A tryptophan in a loop near the N-terminus is the most distinctive residue of this site on a bacterial probable thiopurine S-methyltransferase. The binder is an 83-residue helical minibinder. Every structure and outcome here is a model's prediction, and none has been tested experimentally.

Target sequence: MKKIDQKYWQNRYQTNDIAWDTGKITTPIKAYIDQIEDQSIKILIPGCGNGYEYEYLIKKGFYNSFVADYAQTPIDNLKKRIPNCNANQLLISDFFELEGSYDLIIEQTFFCALNPELRVKYAQKMLSLLSPKGKIIGLLFQFPLTEAGPPFGGSKEEYLKLFSTNFNIKTIETAYNSIKPREGNELFFIFTKK

Starting binder: GNPYYLSREELESFRRKIRAIIREPTPENRRKLGRPSIILSFRLDGMIRELEAEGREPTPEEAALMREIAAVAREALDAYERQ

Structure prediction before any mutation:
């Protein structure tokens, strides 16, 4: 029994050492956040993962920030790392059932986990969650969309077609400051409400 | 089922692609290691999260597969960093 438990933790440790979990916020998102002067804006991070974006936001004084995840476990793990966080900001909810009005939504690694059949619904839900001058920023993978995903990819052209229906496209370009394993495979984007 | 599951056949296909890239070291081959590393890491993270959400430990077969996935992802990352 303990050998199986130890092997399980060893595999998880190897995942954290090798996978993209660097223990911190990814550089393109950090660089964007560092440029925001108004710390009072309401921010949402759907599909929170390890929650490093939320942790960074709180550290920088963005106290009106929220994370959402469908599963309890990611939320519990985040609470352990940030014990003084406001529990009302840690939402356990289906993304498609979320309500609210956010000035900024940060997308990383959530869109690529969704069944591609949900991509139109994702765009519509994101629009419904934005305040009148709200925006979405984030990262989208630029490699061929595969049937076998996740992660499901796409192209700049496919993303423009999908998102231009609901949003103004301010920027969608290959990220210049990706972490090394992701270089050339991420598009940094800024979409604004029409 | 587990939406992040990666079959042994799929894993071998990634291994072959990674090793082919490593055998032809050029300034541009570095970026070609990025896609397999991203995909394998994402799948492994997802498999672990699904087990945690279900409150169960992996079977011996699942654990062996997960270790193999981690090893192939490490091979790609190590090669990327050596360039």
């Amino acid at each position: 029994m303990k050998k199986i438990d130890q092997k399980y933790w060893q595999n998880r440790y190897q995942t954290n050492d090798i996978a993209w979990d660097t223990g911190k916020i990814t550089t393109p998102i950090k660089a964007y956040i560092d440029q925001i002067e108004d710390q009072s804006i309401k921010i949402l991070i759907p599909g929170c993962g390890n929650g490093y974006e939320y942790e960074y936001l709180i550290k920088k004084g963005f106290y009106n920030s929220f994370v959402a995840d469908y599963a309890q476990t990611p939320i519990d793990n985040l609470k352990k790392r940030i014990p003084n966080c406001n529990a009302n900001q840690l939402l356990i909810s289906d993304f498609f059932e979320l309500e609210g009005s956010y000035d900024l939504i940060i997308e990383q690694t959530f869109f690529c986990a969704l069944n591609p059949e949900l991509r139109v619904k994702y765009a519509q839900k994101m629009l419904s969650l934005l305040s009148p001058k709200g925006k979405i920023i984030g990262l989208l993978f630029q490699f061929p969309l595969t049937e076998a995903g996740p992660p499901f990819g796409g192209s700049k052209e496919e993303y423009l077609k999908l998102f231009s229906t609901n949003f103004n496209i301010k920027t969608i370009e290959t990220a210049y400051n990706s972490i090394k394993p992701r270089e050339g495979n991420e598009l940094f984007f800024i979409f604004t409400k029409k | 089922g587990n939406p992040y599951y990666l079959s042994r056949e799929e894993l071998e296909s990634f291994r072959r692609k990674i090793r082919a890239i490593i055998r032809e070291p050029t300034p541009e081959n570095r970026r070609k290691l990025g896609r397999p590393s991203i995909i394998l890491s994402f799948r492994l993270d997802g498999m672990i999260r699904e087990l945690e959400a279900e409150g169960r430990e992996p079977t011996p077969e699942e654990a062996a597969l997960m270790r193999e996935i981690a090893a192939v992802a490490r091979e790609a990352l190590d090669a990327y960093e050596r360039q």

That tryptophan is target Trp20, and the binder's second helix lies against it. Each variant is compared with the parent sequence, meaning the best design so far.

The first variant is p.Ile38Val. Binder Ile38, on helix 2, nestles among target Trp20, Phe141, Arg182 and Asn185. The mutation is computed to be strongly unfavorable, and no reliable binding mode emerges. Valine is only one carbon shorter, which suggests this pocket needs filling closely.

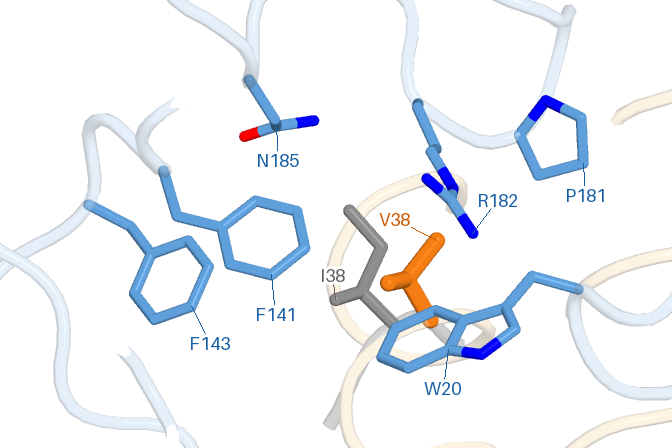
p.Ile38Val overlaid on the parent's pose near target Trp20 and Phe141, with the old side chain gray, the new one orange and target residues blue. Here and below, any dashes link polar atoms that lie close in one sampled model; the text goes by what most predictions agree on, which may be fewer bonds.

In p.Glu52Val + p.Arg67Gln, Glu52 on helix 2 starts out grazing target Thr73 and Asn77, while Arg67 on helix 3 has no consistent partner. The pair is computed to be neutral. Val52 meets target Asp5, Gln67 meets Tyr13, and binder Asp45 gains hydrogen bonds to target Gln6 and Gln10, apparently without net benefit.

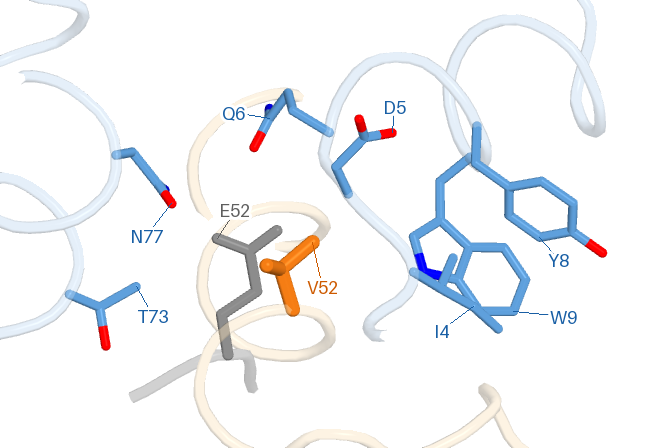
p.Glu52Val near target Asp5, Thr73 and Asn77.

Next, p.Arg43Pro replaces a helix 2 arginine that rests on target Pro150 and hydrogen-bonds to its backbone. The result is computed to be unfavorable, with the binder's placement left uncertain. Proline cannot donate that hydrogen bond and probably distorts the helix too.

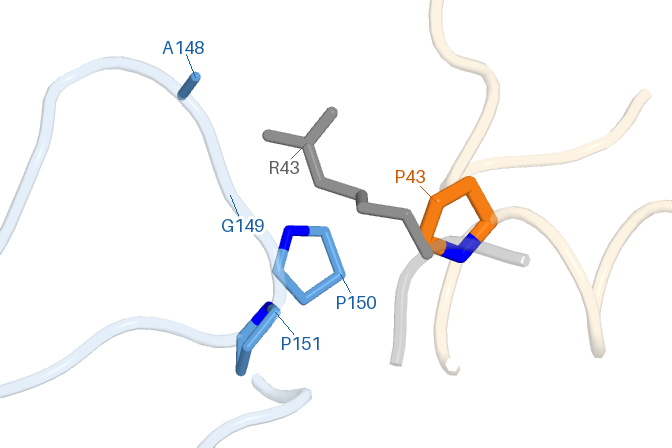
p.Arg43Pro beside target Gly149 and Pro150.

With p.Arg31Tyr + p.Glu57Gly, the residues replaced are Arg31 on helix 2, which has no regular target contact, and loop residue Glu57, which brushes target Ile4 and Asp5. This combination is computed to be unfavorable and yields no trustworthy pose. Such sparse contacts don't explain the loss, and either mutation could be responsible.

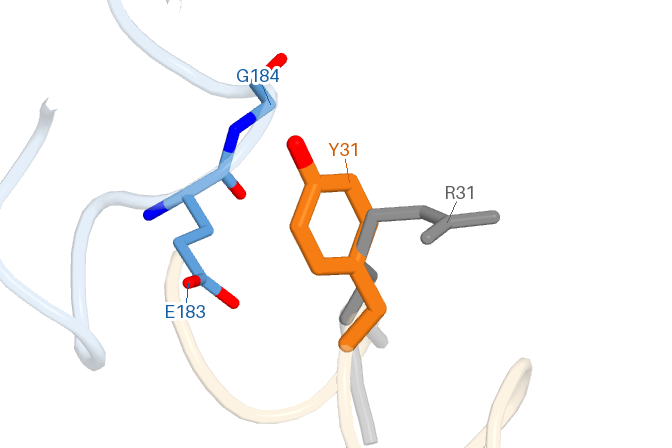
p.Arg31Tyr overlaid on the parent's pose near target Glu183 and Gly184.

The variant p.Arg43Val returns to the arginine bonded to target Pro150. It is computed to be unfavorable. Val43 hardly reaches Pro150, and a new contact between binder Ala73 and target Ile18 doesn't compensate. Both replacements remove the backbone hydrogen bond, so a long donor side chain probably matters here.

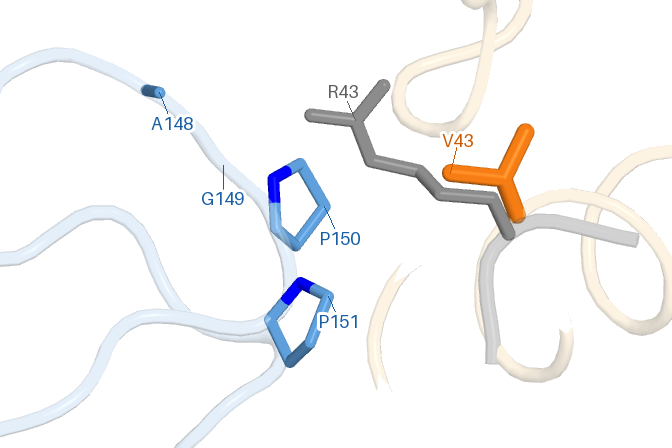
p.Arg43Val beside target Pro150 and Pro151.

In p.Asp45Glu, a helix 2 aspartate that only skims target Trp20 grows by one methylene. This is computed to be favorable, and Glu45 enters the parent sequence. It hydrogen-bonds to target Asn50, though it also approaches the like-charged Asp21. The extra reach may help it find polar partners.

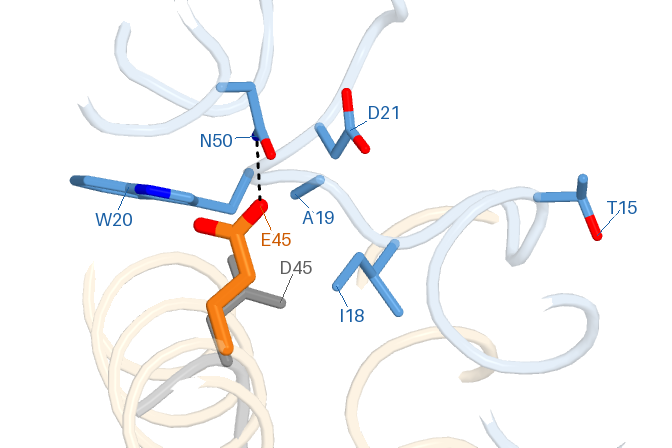
p.Asp45Glu near target Trp20, Asp21 and Asn50.

Two helix 2 residues change in p.Ser37His + p.Glu52Leu. Ser37 is in marginal contact with target Pro181, and Glu52 now lies against Thr73, with a backbone hydrogen bond to it. Together the mutations are computed to be favorable, and both are kept. His37 settles on Pro181, Leu52 on target Ile4 and Trp9, and binder Ile48 also reaches Trp9. Covering more nonpolar surface is a plausible reason, but the credit can't be divided.

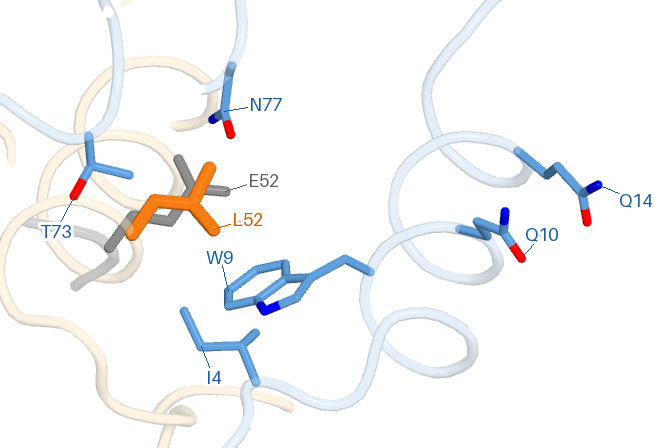
p.Glu52Leu among target Ile4, Trp9 and Thr73.

The variant p.Phe14Leu + p.Ala53Ile alters Phe14 on helix 1, which has no stable target contact, and Ala53 on helix 2, which just reaches target Ala71. The outcome is computed to be favorable, so the parent sequence takes both. Ile53 covers Ala71 and Pro74, and binder Arg74 trades its contact with target Ile18 for a hydrogen bond to the Asp17 backbone. A larger aliphatic group suits that small nonpolar patch, though Leu14 might contribute through the fold.

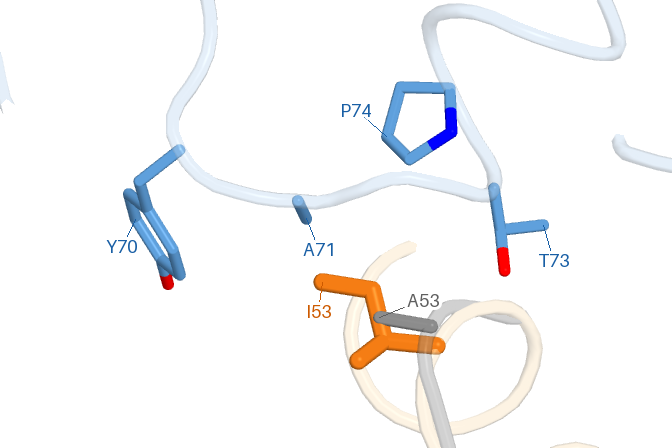
p.Ala53Ile near target Ala71 and Pro74.

On helix 2, p.Arg35Gln swaps an arginine that leans on target Phe143. The swap is computed to be neutral and is not retained. Gln35 leans on the same ring, so the positive charge seems dispensable.

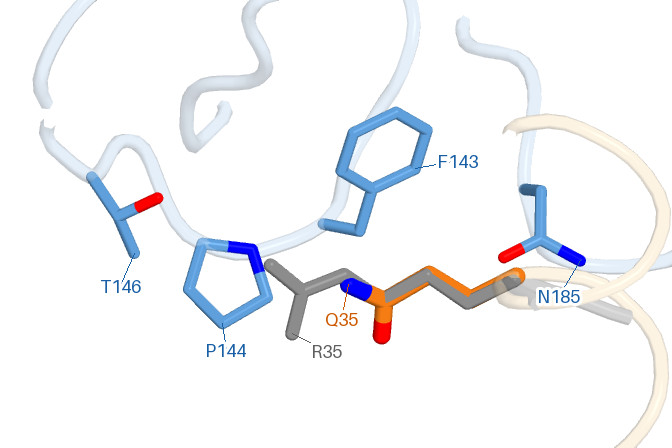
p.Arg35Gln beside target Phe143 and Pro144.

In p.Thr26Ser + p.Arg35Gln, that mutation at the Phe143 contact is paired with one at a loop threonine lacking any regular target partner. Again the effect is computed to be neutral. Ser26 finds no partner either and Gln35 stays on Phe143, while binder Phe42 and Ile53 slip off target Thr109 and Pro74 at no evident cost.

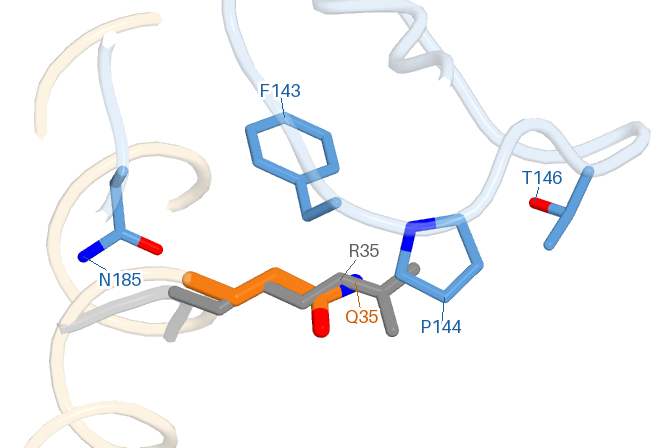
p.Arg35Gln, from the double variant, near target Phe143 and Thr146.

Next comes p.Ile39Leu + p.Leu44Asp, both on helix 2, where Ile39 contacts target Pro151 and Leu44 contacts Thr15. The pair is computed to be strongly unfavorable, and the complex cannot be modelled with confidence. Putting a charge at a hydrophobic contact is a likely cost, but the altered branching at 39 could also matter.

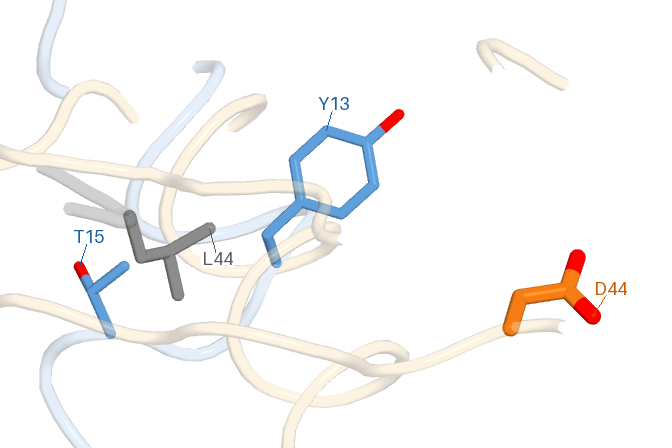
p.Leu44Asp overlaid on the parent's pose near target Tyr13 and Thr15.

In p.Ile38Asn + p.Met66Ile, Ile38 begins in its pocket, now also touching target Phe143, and Met66 on helix 3 lies on target Tyr13. This variant is computed to be strongly unfavorable. Ile66 keeps Tyr13, but Asn38 only grazes the pocket walls, and a new salt bridge from binder Arg35 to target Glu147 is no rescue. Given the valine result, lost hydrophobic filling at 38 is the likelier cause.

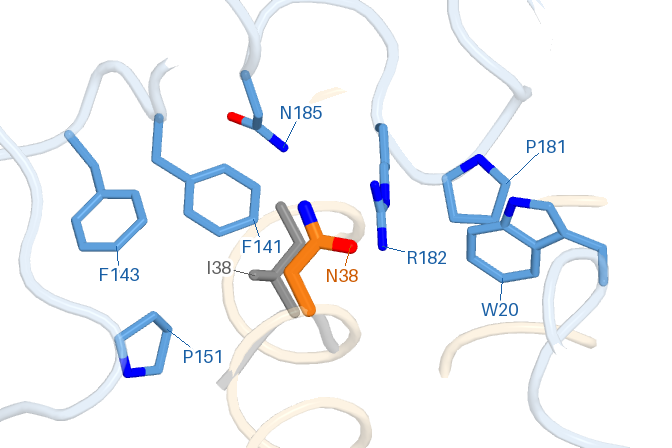
p.Ile38Asn among target Trp20, Phe141, Phe143 and Arg182.

The variant p.Arg35Gln + p.Pro36Ala changes the arginine on target Phe143 along with its neighbor, a helix 2 proline with no lasting target contact. It is computed to be favorable, and both mutations are carried forward. Gln35 holds Phe143 and Ala36 gains no partner, but binder Arg31 now touches target Gly184 and hydrogen-bonds to Asn185. Since p.Arg35Gln alone is neutral, the gain points to p.Pro36Ala, perhaps because a more regular helix positions Arg31 better.

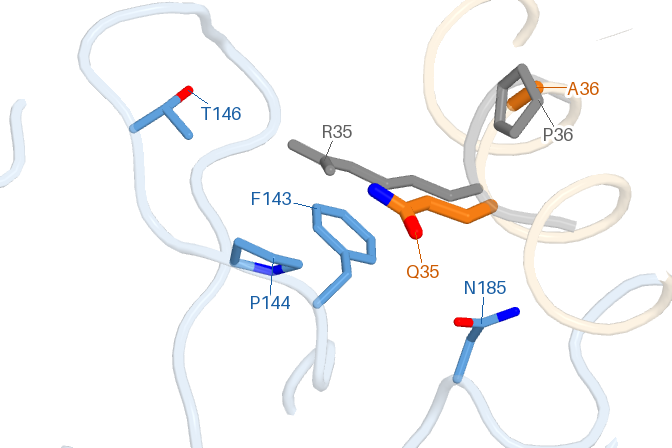
p.Arg35Gln + p.Pro36Ala near target Phe143 and Asn185.

With p.Phe42Trp, the ring being replaced sits on helix 2, enclosed by target Trp20, Thr109, Cys112, Ala113, Pro150 and Pro151. The mutation is computed to be unfavorable. Trp42 touches the same residues, so the contacts don't account for the drop, though the larger indole may crowd the pocket.

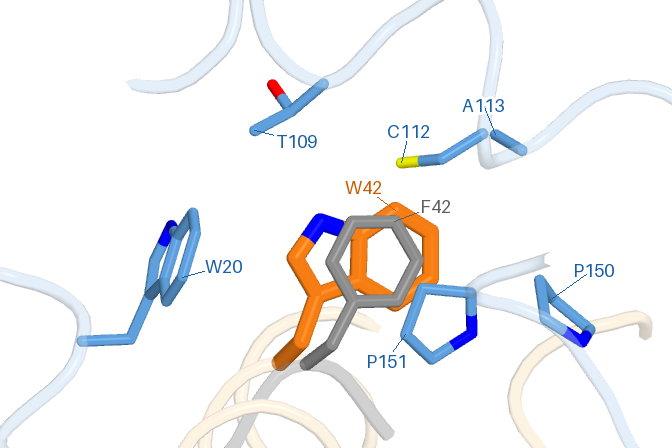
p.Phe42Trp among target Trp20, Cys112, Pro150 and Pro151.

In p.Glu45Asp + p.Leu52Ala, Glu45 by now hydrogen-bonds to target Gln6 and Gln10 and lies against Trp20 near Asp21, while Leu52 covers Ile4, Asp5 and Trp9. Shortening both is computed to be neutral, leaving the parent sequence unchanged. Asp45 retains Gln6 and Trp20 and escapes the like charge, and Ala52 retains only Asp5. Neither longer side chain appears essential in this background.

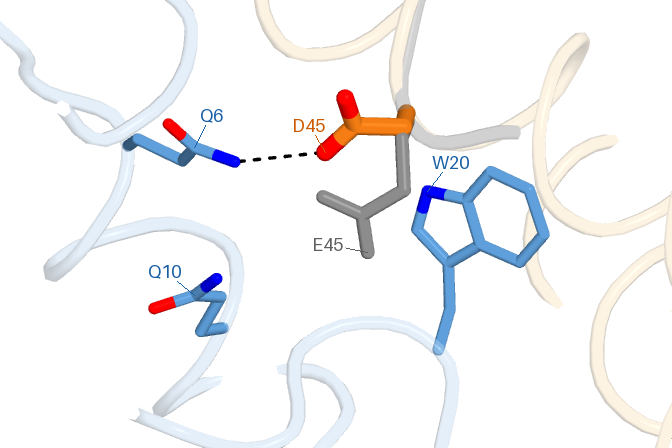
p.Glu45Asp near target Gln6, Gln10 and Trp20.

The helix 2 pair p.Ile48Met + p.Ile53Val replaces one isoleucine on target Gln6 and Trp9 and another on Ala71 and Pro74. Its effect is computed to be neutral. Met48 spans Trp9 and target Tyr13, and Val53 keeps both partners, suggesting that these patches accept various nonpolar shapes.

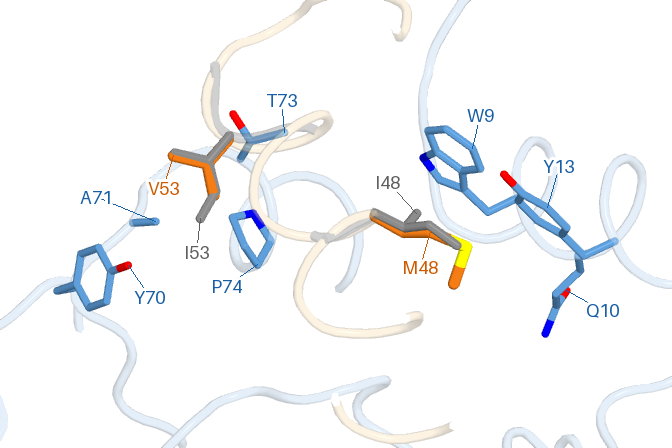
p.Ile48Met + p.Ile53Val near target Trp9, Tyr13, Ala71 and Pro74.

In p.Leu52Met + p.Arg56Lys, Leu52 starts on target Ile4, Asp5 and Trp9, and loop residue Arg56 at the fringe of Trp9. This too is computed to be neutral. Met52 touches target Asp5, Gln6, Trp9 and Thr73, and Lys56 stays peripheral, as might be expected of conservative swaps at a tolerant edge.

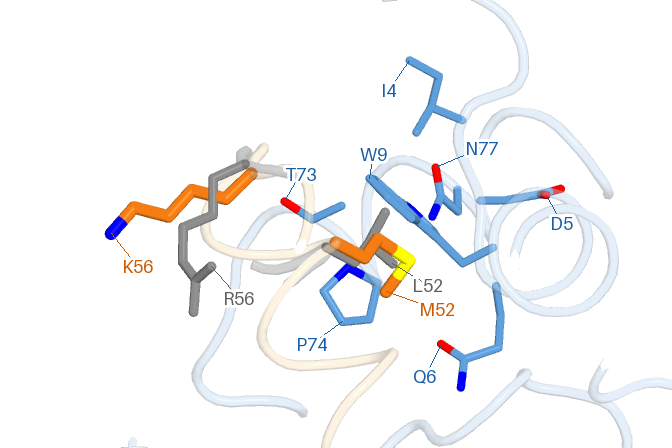
p.Leu52Met + p.Arg56Lys near target Asp5, Trp9 and Thr73.

The best design overall carries p.Phe14Leu + p.Arg35Gln + p.Pro36Ala + p.Ser37His + p.Asp45Glu + p.Glu52Leu + p.Ala53Ile. It is computed to be much more favorable than the start, with a confidently modelled interface.

Final binder: GNPYYLSREELESLRRKIRAIIREPTPENRRKLGQAHIILSFRLEGMIRELLIEGREPTPEEAALMREIAAVAREALDAYERQ

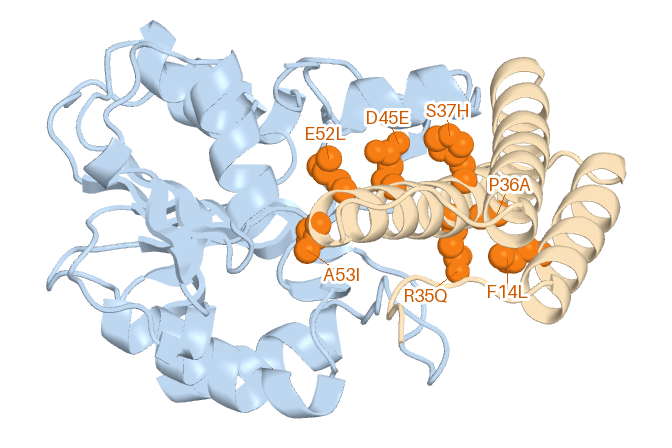
The final complex, with the target pale blue, the binder pale orange and side chains that differ from the start as orange spheres.

For this target, the predictions favor a helix anchored on either side of Trp20, with isoleucine at binder position 38 against target Phe141 and Phe143, and phenylalanine at 42 against Cys112, Pro150 and Pro151. They also favor arginine at 43 to hydrogen-bond to the target backbone at Pro150, and alanine over proline at 36. Binder Ile39 and Leu44 are best preserved, although they were only changed together.

Farther out, the favored design has histidine at 37 on target Pro181, an acid at 45 within reach of Gln6, and nonpolar side chains at 48, 52 and 53 toward Trp9, Ala71 and Pro74, with some freedom in size. The predictions argue against a smaller or polar residue at 38, tryptophan at 42, and proline or valine at 43.